A tryptophan marked the site on the target, an exonuclease domain-containing protein from Alphaproteobacteria. Its broad ring lay against a loop and the adjoining helix of a 69-residue minibinder.

Target sequence: MPFIAIDFEASCLPQYGRSFPIEVGIATDFGWSRSWLIKPHASWRDWQWSEEAETLHGISRERLAREGMDVAEVARHLRAAVGGYEVIADSYFDDEWSRVLFRAAGEPDHVAVRCLADLRAFHDIDPERLHRAMAEADMQRARRHRAEDDARWLARLLGELGLEGAMSTYAPPARSIWQGELISAP

Starting binder sequence: SLFLKYKALRSRVPPSVYKMVVSIEYVKEMKKKGKKLTEEEVKEFLKEQEIEVGPNDEIAIKEILEFIQ

Predicted structure:
Amino acid sequence: MPFIAIDFEASCLPQYGRSFPIEVGIATDFGWSRSWLIKPHASWRDWQWSEEAETLHGISRERLAREGMDVAEVARHLRAAVGGYEVIADSYFDDEWSRVLFRAAGEPDHVAVRCLADLRAFHDIDPERLHRAMAEADMQRARRHRAEDDARWLARLLGELGLEGAMSTYAPPARSIWQGELISAP
Amino acid sequence: SLFLKYKALRSRVPPSVYKMVVSIEYVKEMKKKGKKLTEEEVKEFLKEQEIEVGPNDEIAIKEILEFIQ
């Protein structure tokens, strides 16, 4: 199954508060990519906003209000764009941000996101090959720390490692990535 | 060494990927020496490398140990 890389920028890291997505980017290893700024949904009004995170991604709340796309429209675009792909992120947080987005959009299901760490083939990569693939992906990375650029980095990494199409998807996916969260979460 | 090569890339790659790769290589190295690691031993190694361990990393370490060991 082909893969598509995904990355979210968010209001904060989830361990520091209730976190909402502010930008989502997707990319394939053949150069196609797309991104959307996400207008904060009214249900997120009192959720955590990190000024430290804002310094990193450079996306102000005012810009999101002005330029962001409504969650329902983002959800439609994202679901349509990733159809037929296995959606891969570099952290377990991205699946939670997908769930937050789709819940706000009023959708019964979200775009499921698998973490790179759950891909069995990734663990078997020769160390020198892995180092070269990371270095190659870095050389092609855009200068900005934005969702599309970070998704392109991950897509290139997966392509350099030959994990697209030939990856085993039969490794058990991580069950709930927040098993501790499910036990202690509201 | 291989860890020195990875360290040179630390600021240029996503932190979650860097931590994941360092953890994978440490577990593989110890396995070659006939040693099985616990989650705490991997976390201690990361702290020795001045790498912060958060909730995402704890989940990744569990998967790494399950796949490699």

Beyond that tryptophan, W153, the target offered nonpolar side chains such as F122, L130 and M134 to the binder's second helix. The first helix ran along target H131, and the fourth reached from target Y92 to H123. All structures and effects of sequence changes described here were computed, not measured. Each variant was compared with the parent sequence, the best design up to that point.

V13M replaced a valine in the binder's loop that rested on target W153. The swap seemed to hurt predicted binding badly. Methionine kept that contact and also reached target M134, so the contacts alone did not explain the loss.

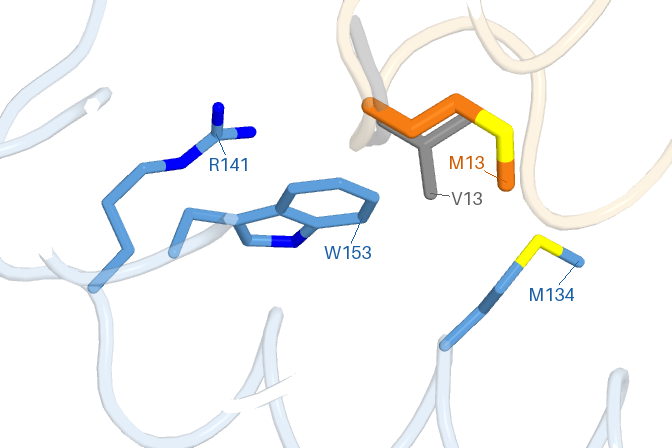
V13M near target M134, R141 and W153, with the old side chain gray, the new one orange and target residues blue. Each close-up shows one of several predicted models, with close polar atoms joined by dashes; the text counts only contacts that most of the models share.

K5V+S16N+M20R altered a lysine salt-bridged to target E128, a serine hydrogen-bonded to the backbone of target D90, and a methionine lying against target L116, A117 and F122. Predicted binding afterward was sharply reduced, and the binder could not be placed reliably. Putting arginine's charge on a nonpolar patch was a plausible cause, though no swap was tested alone.

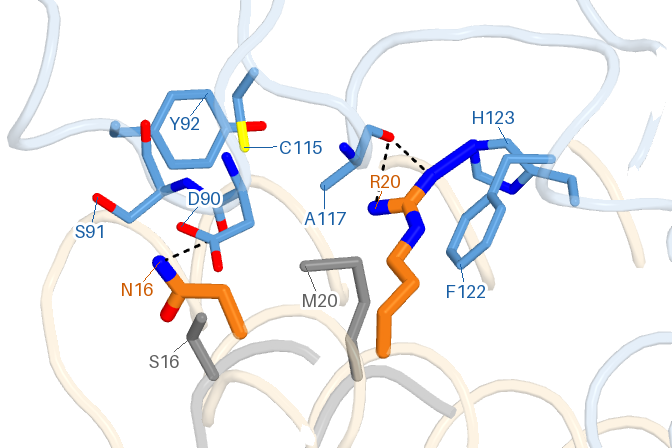
M20R and S16N with target D90, Y92, A117 and F122.

I59L changed a fourth-helix isoleucine that touched target Y92 and I177. Against the target, this variant was predicted to perform better than the parent sequence, and it was carried forward. Leucine met the same partners. Its branch point, farther from the backbone, may have suited the helix or improved the fit.

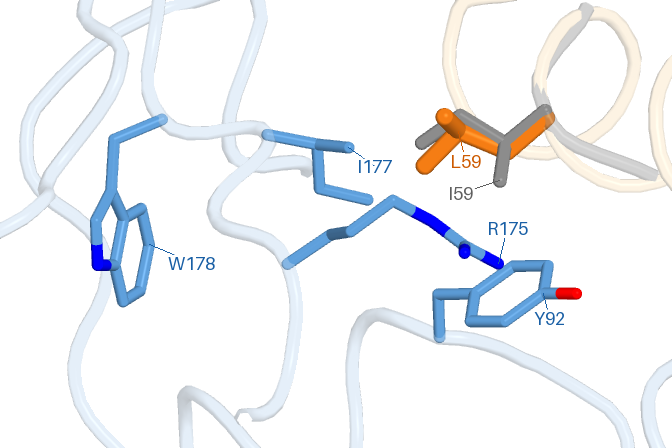
I59L beside target Y92, I177 and W178.

Y6W+V21F+L59Q exchanged that leucine, a tyrosine hydrogen-bonded to the backbone of target P127, and a valine touching target L130 and M134. The combination appeared to weaken modelled binding greatly. Tryptophan met target L130 in place of tyrosine's partners, phenylalanine traded target M134 for F122, and glutamine lost target I177. Added bulk may have shifted the binder, whose S16 also lost a hydrogen bond to target D90.

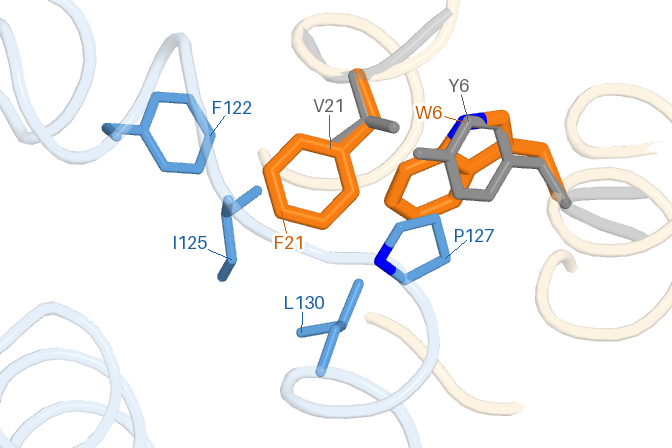
Y6W and V21F near target F122, P127 and L130, with the old binder laid onto the new pose.

L9F enlarged a first-helix leucine seated on target H131, M134 and A135. Computed binding after the swap was reduced. The ring kept all those neighbors, and binder V13 gained contact with target M134, leaving no evident cause among the contacts.

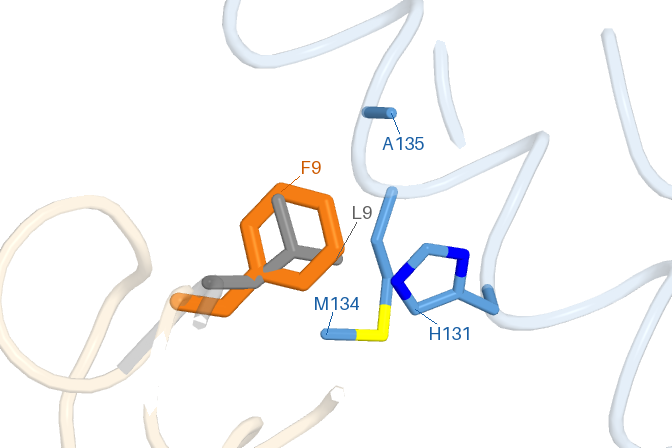
L9F against target H131, M134 and A135.

V17Y+A60H replaced a second-helix valine touching target D90 and W153 and a fourth-helix alanine that grazed target Y92 and A117. The variant was predicted to perform far worse than the parent sequence, and no dependable bound arrangement emerged. Either small residue may have occupied a space too tight for a ring.

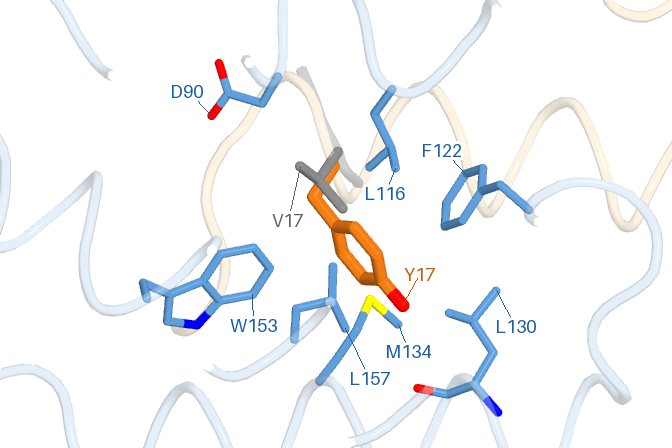
V17Y laid onto the earlier design's pose, among target D90, L116, M134 and W153.

Y6Q+N56I changed the tyrosine lying on target H131 and M134, along with an asparagine that touched target S91 and F93 and hydrogen-bonded to the backbone of Y92. The pair seemed very damaging to predicted binding. Glutamine retained only target H131, while isoleucine met the target's P14 and F93. Neither preserved its predecessor's bond to the target backbone, which may have contributed.

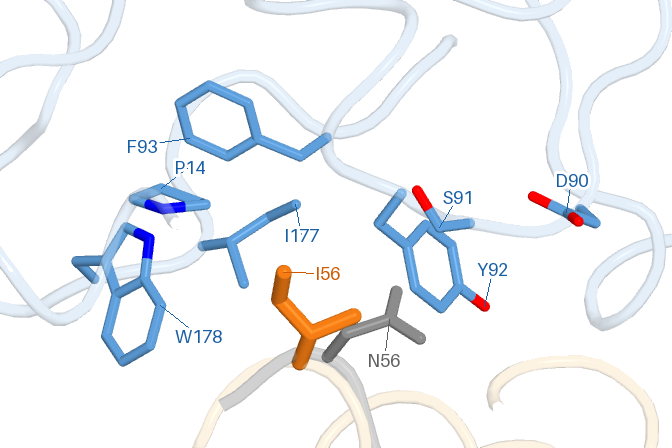
N56I with target P14, S91, Y92 and F93.

Y6N+M20N+L59W altered binder residues that rested on target H131, F122 and Y92, respectively. Expected binding fell steeply, and the model gave no trustworthy placement. Lost nonpolar surface at binder position 20 or crowding at 59 could have been responsible, but the effects were inseparable.

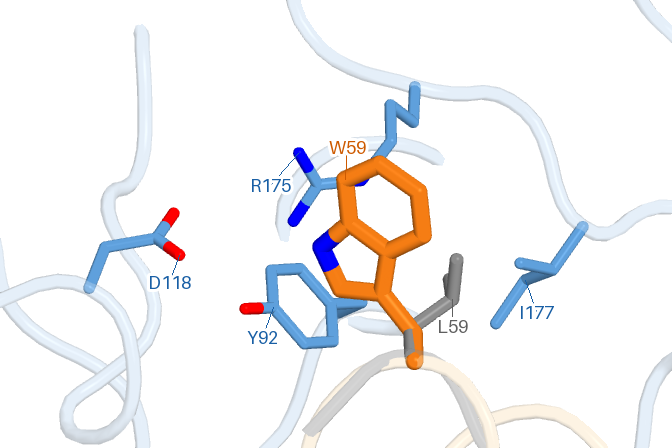
L59W laid onto the earlier design's pose, near target Y92, R175 and I177.

P14Y+V21L replaced the binder's loop proline on target W153 and its valine on target L130 and M134. In the prediction, this variant fared much worse than the parent sequence. Its position on the target was uncertain. Both swaps added bulk, and removing proline may also have loosened the loop.

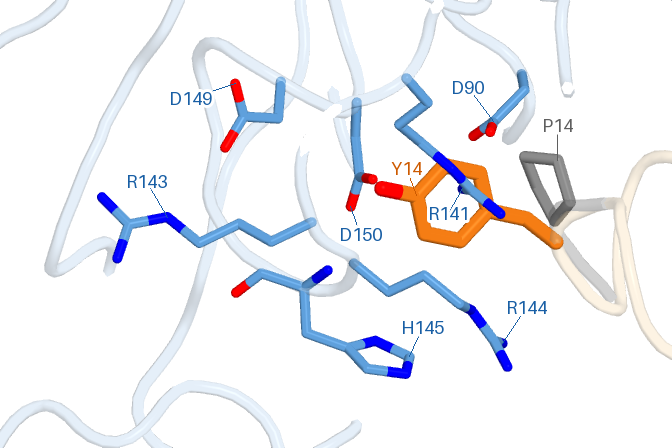
P14Y laid onto the earlier design's pose, near target D90, R141, H145 and D150.

V21M changed only that second-helix valine against target L130 and M134. The swap appeared to hurt modelled binding severely. Methionine kept L130 but lost M134, as did binder Y6, and hydrogen bonds from binder R12 and S16 to target R141 and D90 disappeared. Such scattered losses suggested that a longer side chain pried the surfaces apart, consistent with the variants carrying phenylalanine or leucine here.

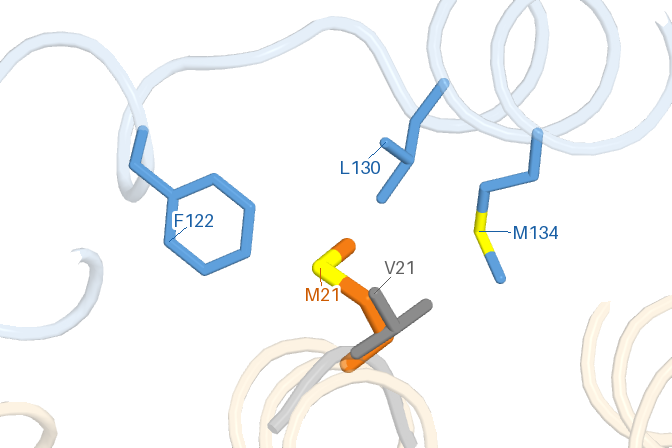
V21M beside target F122, L130 and M134.

A60D put an acid in place of the binder alanine that lightly brushed target Y92 and A117. Predicted binding afterward was greatly reduced, with no reliable model of the complex. A carboxylate probably had too little room or access to water there.

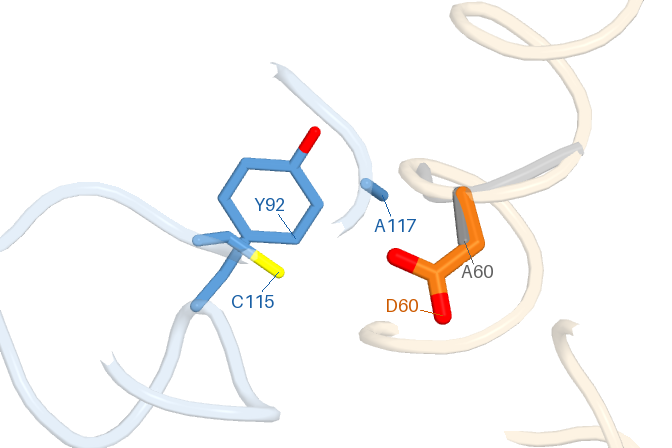
A60D near target Y92, C115 and A117.

L59M+A60R+I68T changed the same alanine, the leucine on target Y92 and I177, and an isoleucine just within reach of target H123. The variant was computed to perform far below the parent sequence. Arginine hydrogen-bonded to the backbone of target D90 and threonine remained marginal, but methionine lost target I177 and binder R12 lost its bond to target R141. As with histidine and aspartate, excess size at position 60 was a reasonable suspect.

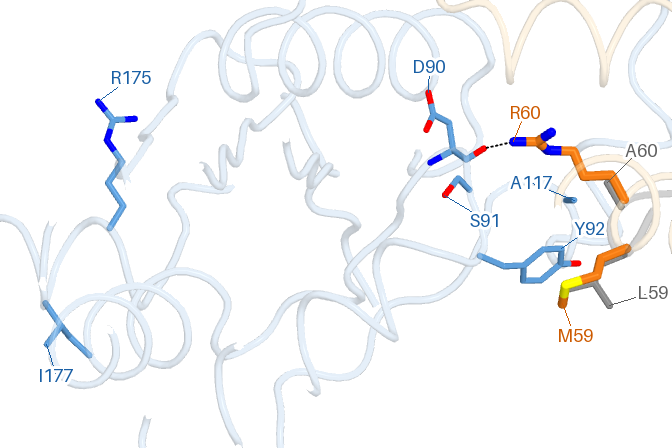
L59M and A60R with target D90, Y92, A117 and I177.

K5H replaced the first-helix lysine that paired with target E128 and touched H131. The swap seemed to do little to predicted binding and was not kept. Histidine hydrogen-bonded to E128 and lay against it, perhaps compensating for the lost salt bridge.

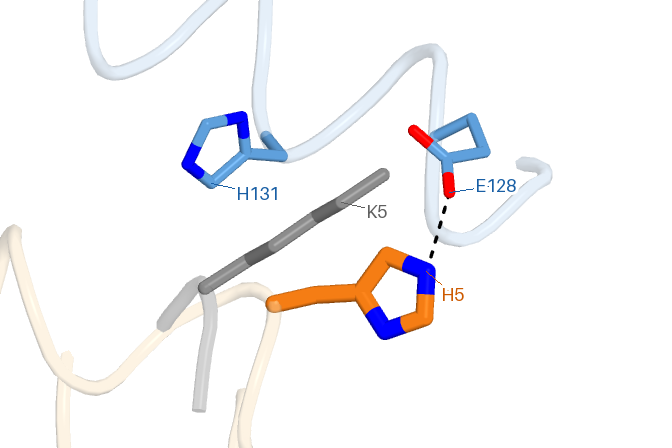
K5H beside target E128 and H131.

N56Y exchanged the fourth-helix asparagine lodged against target S91 and F93 and bonded to the Y92 backbone. Modelled binding dropped sharply. Tyrosine touched target Y92 and F93 without that hydrogen bond, and binder R12 lost its bond to target R141. Together with the isoleucine variant, this suggested that nonpolar contact could not replace a compact amide here.

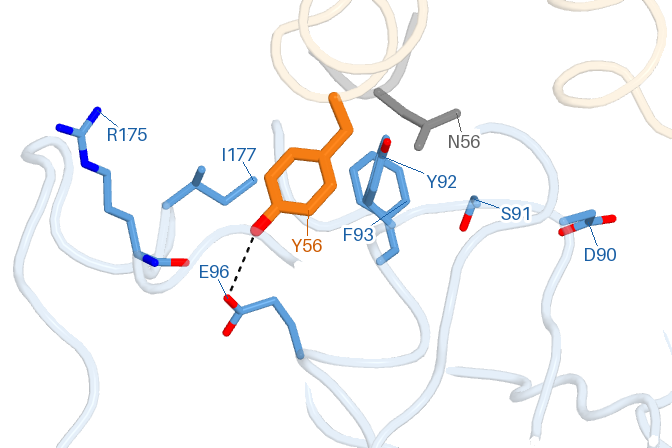
N56Y among target S91, Y92 and F93.

Y6L+S11G+E63R replaced the tyrosine bonded to target P127, a loop serine with no lasting target contact, and a glutamate close to the like charge of target D118. The variant was predicted to perform far better than the parent sequence and took its place. Arginine formed a salt bridge with D118 and touched target Y170. Leucine retained target H131, which binder E25 now engaged as K5 withdrew. Turning repulsion into attraction was an appealing explanation, although no swap was isolated.

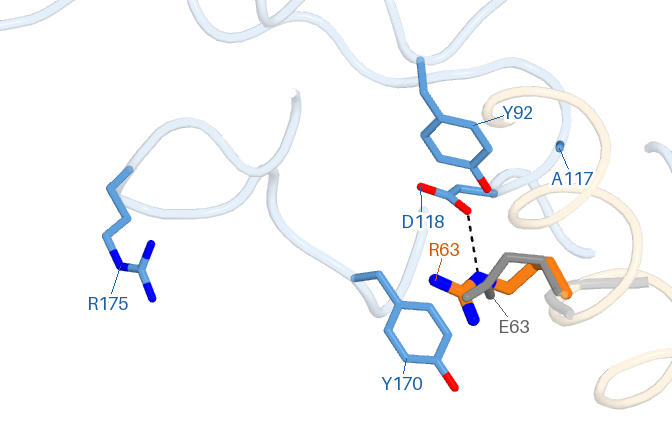
E63R near target Y92, D118 and Y170.

E25Y+R63W+E66W put aromatic rings in place of that arginine and the glutamates hydrogen-bonded to target H131 and Y170. The change seemed to cost a great deal of predicted binding, and the binder's placement became unreliable. Losing the salt bridge, adding bulky rings, or both might have accounted for it.

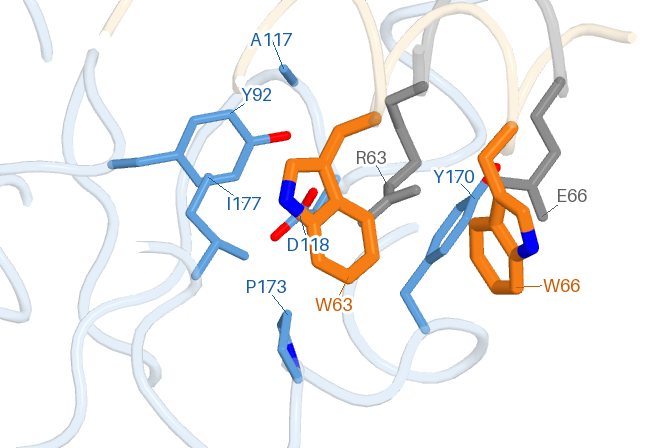
R63W and E66W with target D118, Y170 and P173.

E25L+I64T changed the glutamate bonded to target H131 and an isoleucine resting on target H123. Computed binding improved, and this variant became the parent sequence. Leucine settled on target P127, while threonine hydrogen-bonded to H123. Binder L2, K5 and I24 gained contact with target E128, H131 and L130, respectively, though binder R63 left target Y170. Each new side chain plausibly suited its partner, but their contributions remained unresolved.

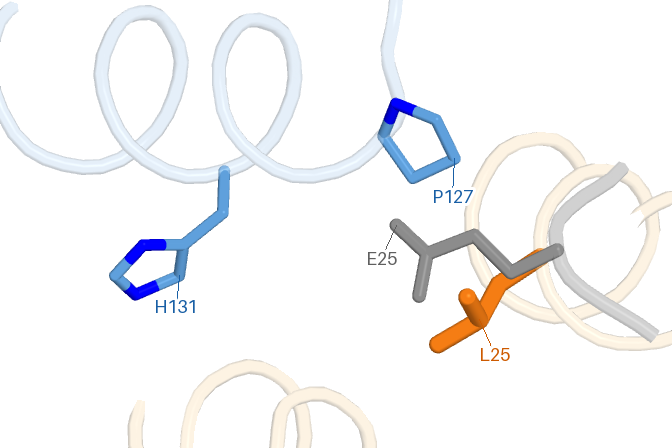
E25L beside target P127 and H131.

P14W+I24Y replaced the binder proline on target W153 and the isoleucine against target F122, H123 and L130. The variant was expected to perform far worse than the parent sequence. Tryptophan met target H145 and D150 instead of W153. Tyrosine bonded to the backbone of target I125, but binder K28 lost its own bond there, and neither the tyrosine nor binder M20 touched target F122. The new contacts apparently displaced more useful ones.

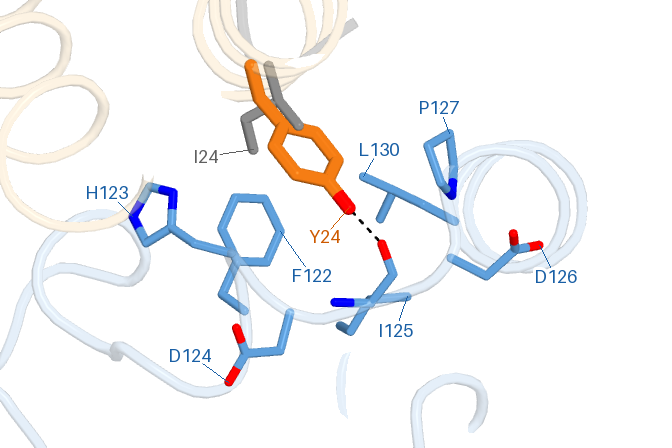
I24Y among target F122, H123, I125, P127 and L130.

The best design overall carried Y6L+S11G+E25L+I59L+E63R+I64T. Its interface was modelled with confidence, and its predicted binding was far better than that of the starting design.

Final binder sequence: SLFLKLKALRGRVPPSVYKMVVSILYVKEMKKKGKKLTEEEVKEFLKEQEIEVGPNDELAIKRTLEFIQ

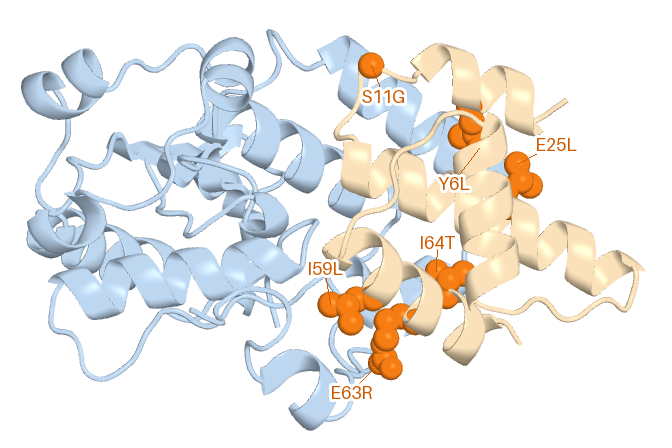
The final complex, with the target pale blue, the binder pale orange and side chains that differ from the start as orange spheres.

The predictions favored a closely fitted nonpolar center: binder V13, P14 and V17 around target W153, M20 and I24 on target F122, and L9 and a compact V21 on target M134. Leucine suited binder position 59, against target Y92, I177 and W178. Leucines at 6 and 25, facing target H131 and P127, arrived within favorable combinations.

Around that center, the favored binder supplied matched polar partners. R12 and R63 paired with target D138 and D118, S16 and T64 hydrogen-bonded to target D90 and H123, and K28 and N56 bonded to the target's backbone. Of these, only N56 was probed by a lone swap.

The predictions argued against enlarging binder positions 9, 13 and 21, giving up the amide at 56, or putting bulk or charge at 60. Every variant that introduced phenylalanine, tyrosine or tryptophan was predicted to bind less well, although many carried other swaps too. On this surface, the models preferred aliphatic side chains of fitting size and complementary charges.